# Editing a minibinder against an iron transport-associated domain

The target is a bacterial iron transport-associated domain. Its binding site spans several β-strands and the loops beside them.

Target sequence: MFHANEACDGKGTLTVKDGKMTFHVSLASKNIVNLFVGKAEDAQKDGAELLEPTTDEVTYSDGETEEVYGFDIPVEAVDEEFDLALLGTKGTWYDHVVSISNPEKTES

Starting binder, 83 residues: GLEIPPKASGGAYFLELYFKSGQPVTARGSFLNPPVISDNMSEEEINIYLSFMPKKIRRLFKKKKLSKKQKIKLLRKVIKLLQ

A model of the two together, with the target as the first chain:
Amino acid sequence: MFHANEACDGKGTLTVKDGKMTFHVSLASKNIVNLFVGKAEDAQKDGAELLEPTTDEVTYSDGETEEVYGFDIPVEAVDEEFDLALLGTKGTWYDHVVSISNPEKTES
Amino acid sequence: GLEIPPKASGGAYFLELYFKSGQPVTARGSFLNPPVISDNMSEEEINIYLSFMPKKIRRLFKKKKLSKKQKIKLLRKVIKLLQ
Repeated sequence: MFHANEACDGKGTLTVKDGKMTFHVSLASKNIVNLFVGKAEDAQKDGAELLEPTTDEVTYSDGETEEVYGFDIPVEAVDEEFDLALLGTKGTWYDHVVSISNPEKTES
Repeated sequence: GLEIPPKASGGAYFLELYFKSGQPVTARGSFLNPPVISDNMSEEEINIYLSFMPKKIRRLFKKKKLSKKQKIKLLRKVIKLLQ
């Protein structure tokens, strides 16, 4: 199961504006250094537009804080599968298929 | 009330109307093909896998100096306990 950081209740934040959806997620490390919407083969071609990490601070229930990477991922549609390639710290790309689901109002 | 599924519209336009433009909402990401534990995992793959695990689980891998084989064995055990 794909889980965002537990400090965020395993969830990310979806923002929809001007016909565009962006999903922000904070991960549990800095071990994924880029994402690419598409396949790993295409991520390595000239002109590929890689997603760059943000640096996020998360606070766990015990009060401990941690600096992690996050990403702003463009999403075409909720509940629709899309390719998302992940780049590890040693330079290997990994292909995955992901979806974004269960949009709900943010509490508080 | 009448409900229009977000996917039926291609998503963004109908969600923008439903949730108000620019208002952030929570949502979940899911792998359809999650990372698979194998005996041939690299350390990089193990670290990526752990990046999707709770802090309590990640802490288990930090408490001891573990070989790659030991990490893979612990991952298999932990996954069974989470199920």

All structures and binding outcomes here are predicted by computer, and none is measured. Every edit is made to the binder, and each design is compared with its parent, the best design so far.

## The binder's strand and first helix

With tyrosine in place of Gly29 and valine in place of Ser30, computed affinity improves over the parent. Gly29 only grazes the target, whereas Tyr29 rests against target Phe23, Leu84 and Val98. Val30 keeps a backbone hydrogen bond to target Ser99. Covering the hydrophobic patch is the likely gain, though neither edit is tested alone. Both carry forward.

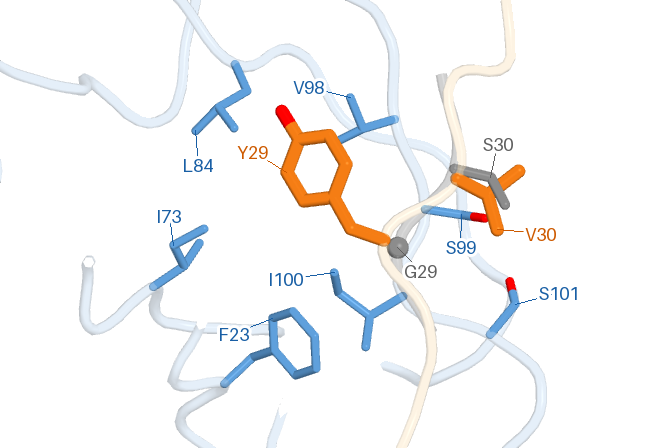
Tyrosine in place of Gly29 and valine in place of Ser30 (old side chains gray, new orange), near target Phe23, Leu84, Val98 and Ser99 (blue). Dashes in these pictures mark polar contacts in a single prediction; the text counts only contacts that most of the models share.

Alanine in place of Gly11, with tyrosine in place of Arg28, is predicted to be very detrimental. No reliable pose emerges. The parent's Arg28 hydrogen-bonds to the backbone of target Asp9, which tyrosine may not manage, but the peripheral Gly11 edit could also contribute.

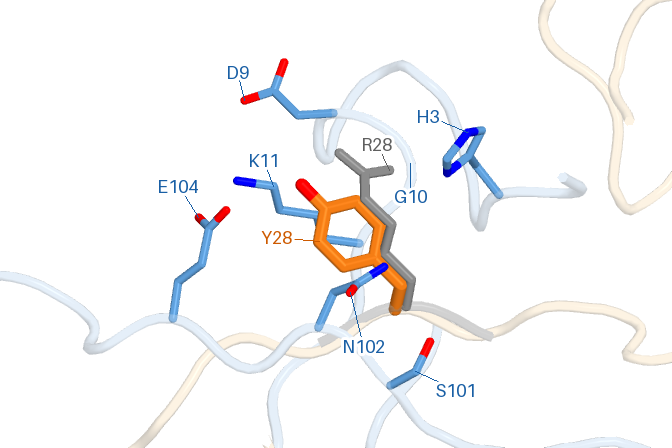
Tyrosine in place of Arg28, near target Asp9, Lys11 and Ser101.

For asparagine in place of Gly11 and histidine in place of Phe14, the model reports impaired binding. Neither new residue in this helix steadily touches the target, so their contacts offer no explanation. Elsewhere, binder Phe31 and Pro35 lose target Phe2, suggesting an indirect effect.

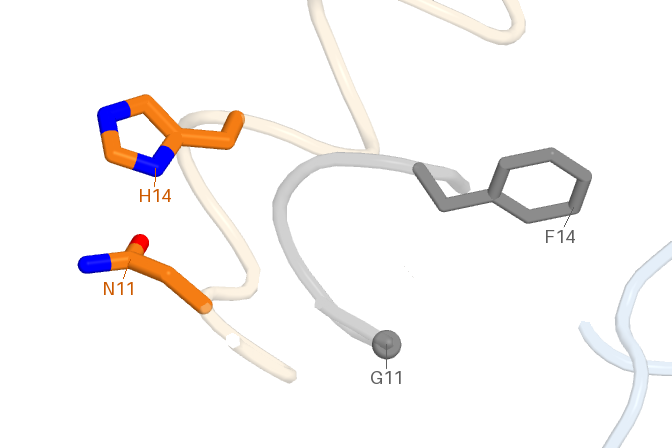
Asparagine in place of Gly11 and histidine in place of Phe14, with the parent laid onto the new pose.

## The second helix and its surroundings

Glycine in place of Pro24, with tyrosine in place of Phe52, greatly weakens predicted affinity. The binder cannot be placed with confidence. In the parent, Pro24 is marginal, while Phe52 nestles among target Phe2, Leu27, Ile32 and Leu86. A hydroxyl may be costly in such oily surroundings, and glycine may loosen its loop.

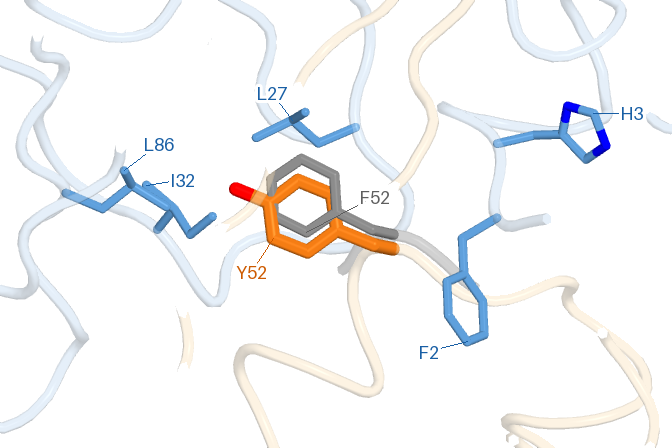
Tyrosine in place of Phe52, near target Phe2, Leu27, Ile32 and Leu86.

With leucine in place of Ala12 and tryptophan in place of Glu44, computed affinity falls far below the parent's, and the pose is uncertain. Ala12 makes little contact, but Glu44 hydrogen-bonds to the target backbone from Thr89 to Thr92 and to the Thr92 and Tyr94 side chains. Tryptophan cannot accept hydrogen bonds as a carboxylate does, a plausible cause.

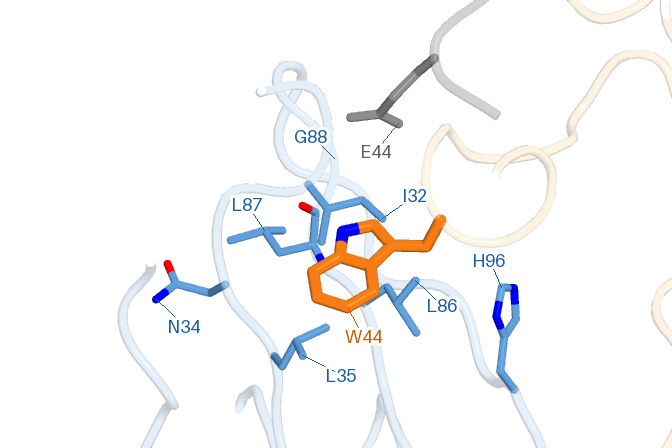
Tryptophan in place of Glu44, laid onto the parent's pose near target Ile32, Leu86 and Gly88.

Tryptophan in place of both Glu45 and Phe52 is predicted to harm binding severely, leaving no dependable pose. The parent's Glu45 lies against target Tyr94, and Phe52 occupies the hydrophobic pocket. Either spot may lack room for an indole ring.

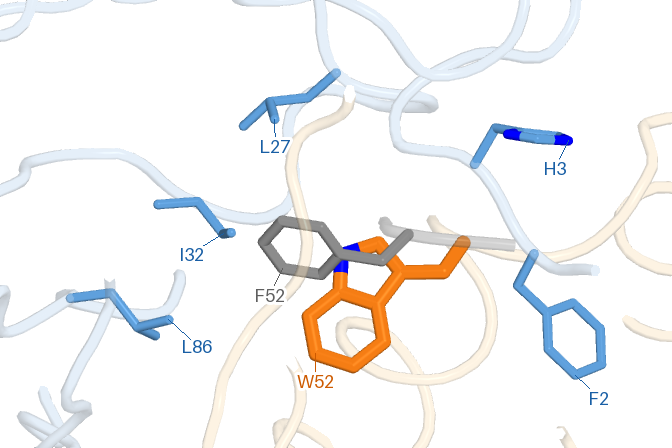
Tryptophan in place of Phe52, near target Leu27, Ile32 and Leu86.

## Strand pairing

For methionine in place of Val25, asparagine in place of Arg28 and tyrosine in place of Phe52, the model gives much poorer binding and no trustworthy pose. In the parent, Val25 and Arg28 pair through their backbones with target Leu14 and Ser101. Tyr52 is again a suspect, but the effects cannot be separated.

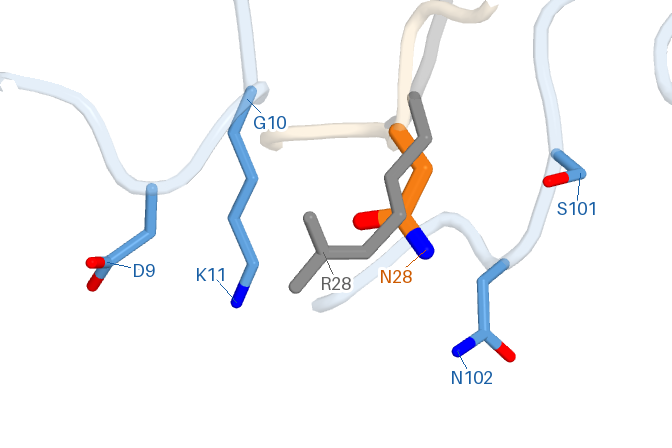
Asparagine in place of Arg28, near target Asp9, Lys11 and Ser101.

Glutamate in place of Leu2, with isoleucine in place of both Val25 and Tyr29, strengthens predicted affinity. Unlike Leu2, Glu2 pairs its backbone with target Lys105, and binder Ile4 now pairs with target Pro103. Ile25 keeps the bond to target Leu14. Ile29 retains target Phe23 and Val98 and trades Leu84 for Ile100. Isoleucine's preference for strands may help, as may the added pairing. All three edits carry forward.

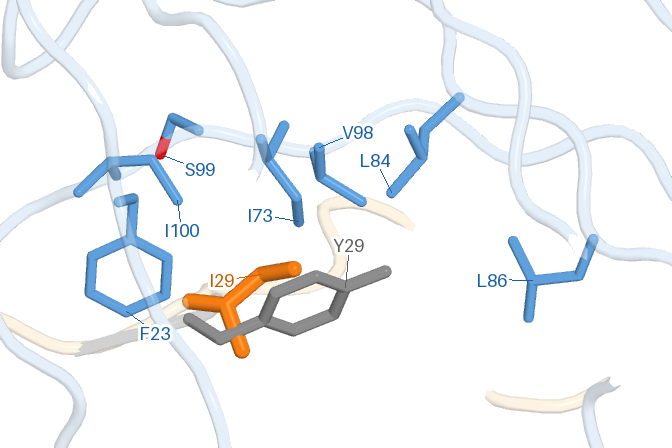
Isoleucine in place of Tyr29, near target Phe23, Val98 and Ile100.

## The second and third helices beside the strand

With leucine in place of Ile48 and tryptophan in place of Arg58, computed affinity rises above the parent's. Leu48 keeps target Ile32 and Tyr94 and exchanges Gly88 for Leu86. Arg58 hydrogen-bonds to target Ala28 and Tyr60 and forms a salt bridge with Glu66. Trp58 instead spreads across target Ser26, Leu27, Ala28, Val58, Tyr60 and Val68.

The pose shifts, and binder Glu2 and Ile4 lose their pairing. Broader nonpolar burial probably outweighs the lost polar bonds. Both edits join the parent.

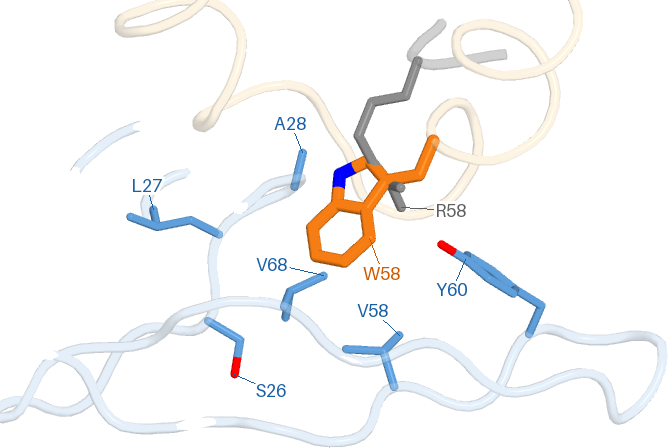
Tryptophan in place of Arg58, near target Leu27, Val58, Tyr60 and Val68, with the parent laid onto the new pose.

Leucine in place of Val30, valine in place of Asn33 and lysine in place of Arg59 are together predicted to be highly detrimental. Leu30 keeps its bond to target Ser99, and Lys59 keeps the salt bridge to target Asp62 while losing Glu64. Val33, however, gives up asparagine's hydrogen bonds to target His96 and Val97, the likeliest cost.

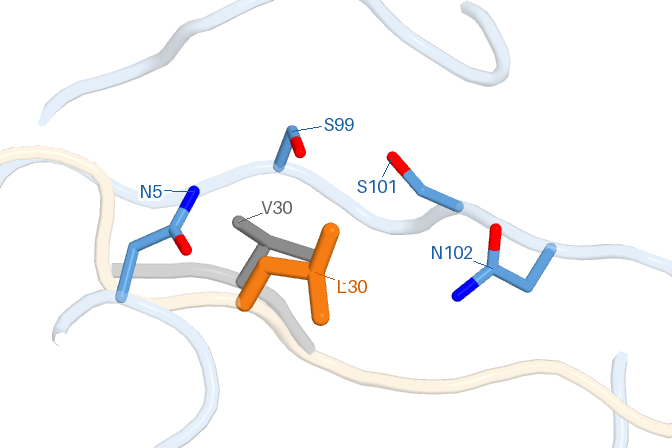
Leucine in place of Val30, near target Ser99 and Ser101.

For threonine in place of Ile29 and tyrosine in place of Asn47, the model reports greatly impaired binding, without a settled pose. Threonine offers less nonpolar surface to target Val98 and Ile100, which may matter. Asn47 only brushes target Asn31, but a large ring there could crowd the interface.

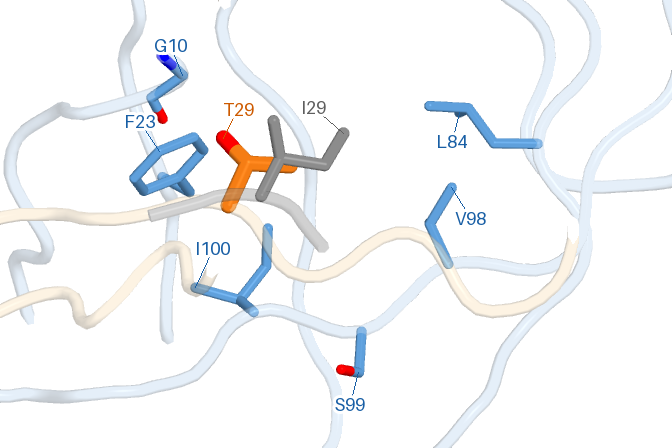
Threonine in place of Ile29, laid onto the parent's pose near target Phe23, Val98 and Ile100.

Tyrosine in place of Ile29, phenylalanine in place of Leu48 and alanine in place of Leu81 sharply lower expected affinity. No convincing complex forms. Tyr29 belongs to an earlier improvement, so it is not unsuitable in every setting. Phe48 may overfill the space by target Ile32, Leu86 and Tyr94, while Leu81, which scarcely meets the target, may support the binder's fold.

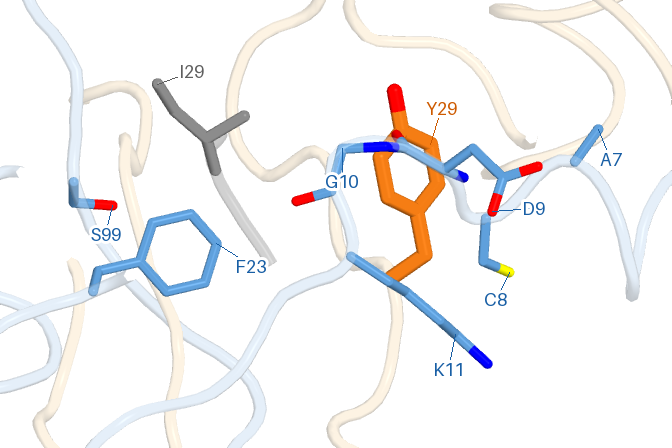
Tyrosine in place of Ile29, laid onto the parent's pose near target Gly10, Phe23 and Ser99.

With arginine in place of Trp58 and alanine in place of Leu81, computed affinity declines steeply from the parent's. The pose shifts, and arginine recovers its polar bonds to target Ala28, Tyr60 and Glu66 but loses the broad packing. This fits a preference for tryptophan, although Ala81, now clear of the target, may share the blame.

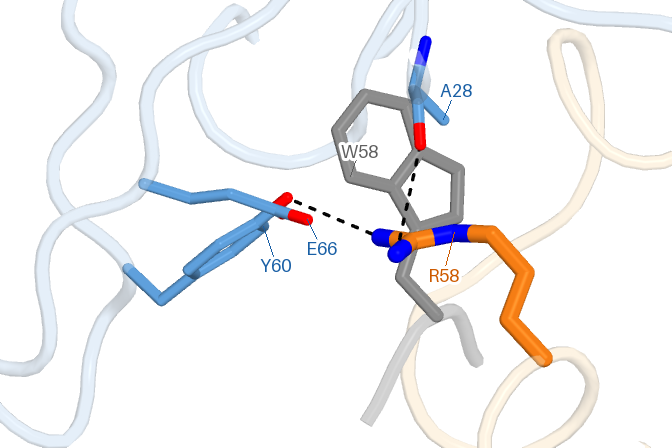
Arginine in place of Trp58, near target Ala28, Tyr60 and Glu66, with the parent laid onto the new pose.

## Around target Leu86 and His96

Isoleucine in place of Phe31, glutamine in place of Glu44 and isoleucine in place of Pro54 are predicted to damage binding badly. Ile31 keeps target His96 but loses Leu86 and Val98. Gln44 loses glutamate's hydrogen bonds, suggesting that the charge matters. Ile54 touches target Cys8 instead of Ala7 and Asp9. Any of these could contribute.

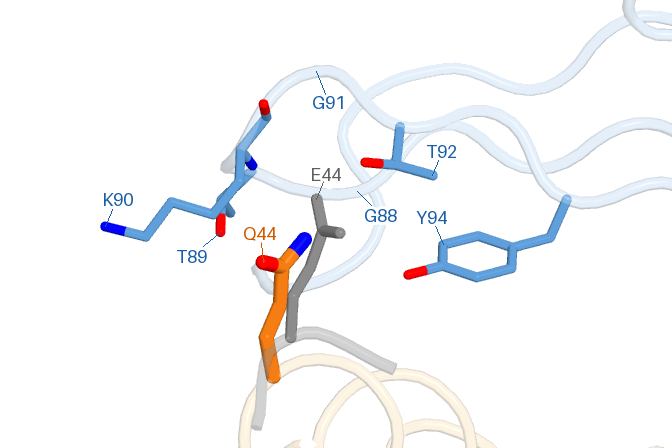
Glutamine in place of Glu44, near target Thr89, Lys90, Thr92 and Tyr94.

For lysine in place of Leu32, histidine in place of Asn33 and isoleucine in place of Pro54, the model gives far weaker binding. In a shifted pose, Lys32 gains a salt bridge to target Glu81 but loses Val98, while His33 and Ile54 hold no lasting contact. The new charge pair apparently cannot repay those losses.

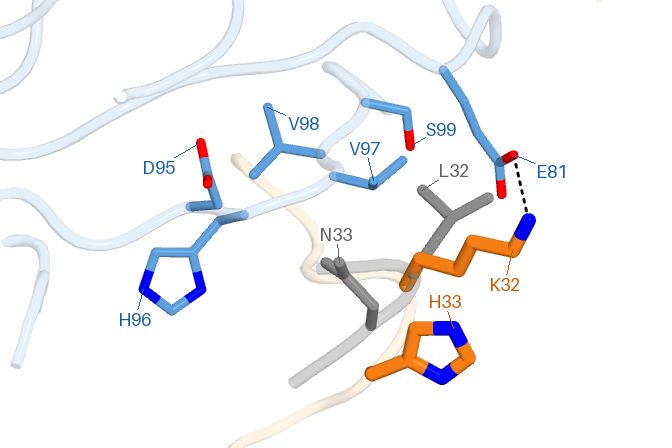
Lysine in place of Leu32 and histidine in place of Asn33, near target Glu81, His96 and Val97.

Aspartate in place of Phe52, with histidine in place of Arg59, greatly reduces predicted affinity. The binder shifts, and Asp52 abandons the packing against target Leu27, Ile32 and Leu86, probably because burying a charge is costly. His59 also loses target Tyr60, Glu64 and the Asp62 salt bridge.

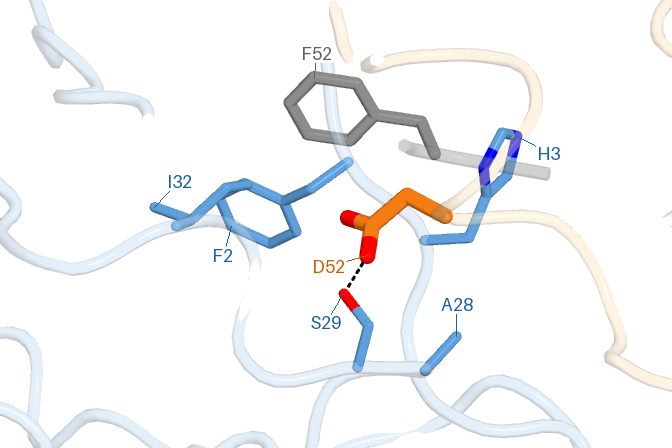
Aspartate in place of Phe52, near target Phe2, Ala28 and Ile32, with the parent laid onto the new pose.

## The whole interface

The best design carries Glu2, Ile25, Ile29, Val30, Leu48 and Trp58, and is predicted to bind far better than the starting binder.

Its sequence: GEEIPPKASGGAYFLELYFKSGQPITARIVFLNPPVISDNMSEEEINLYLSFMPKKIWRLFKKKKLSKKQKIKLLRKVIKLLQ

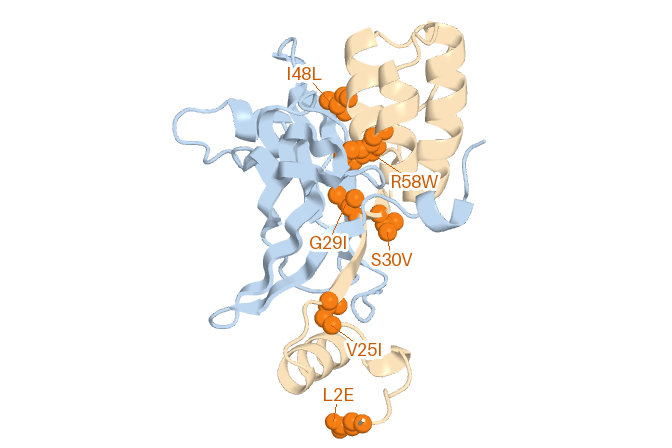
The final complex, with the target pale blue, the binder pale orange and side chains that differ from the start as orange spheres.

The predictions favor a binder strand, spanning positions 25 to 31, that pairs its backbone with the target on both sides. It presents a sizeable nonpolar side chain at 29 and phenylalanine at 31 toward target Val98. The binder's helices supply leucine at 48 and phenylalanine at 52 around target Ile32 and Leu86, and tryptophan at 58 against target Tyr60.

The favored polar anchors are binder Asn33 at target His96 and Val97, binder Glu44 at the turn around target Lys90, and binder Arg59 at target Asp62. Because edits always come in groups, each preference is an inference. The predictions argue against replacing those anchors, adding polarity or bulk at binder position 52, or trimming binder Leu81 merely because it makes little contact.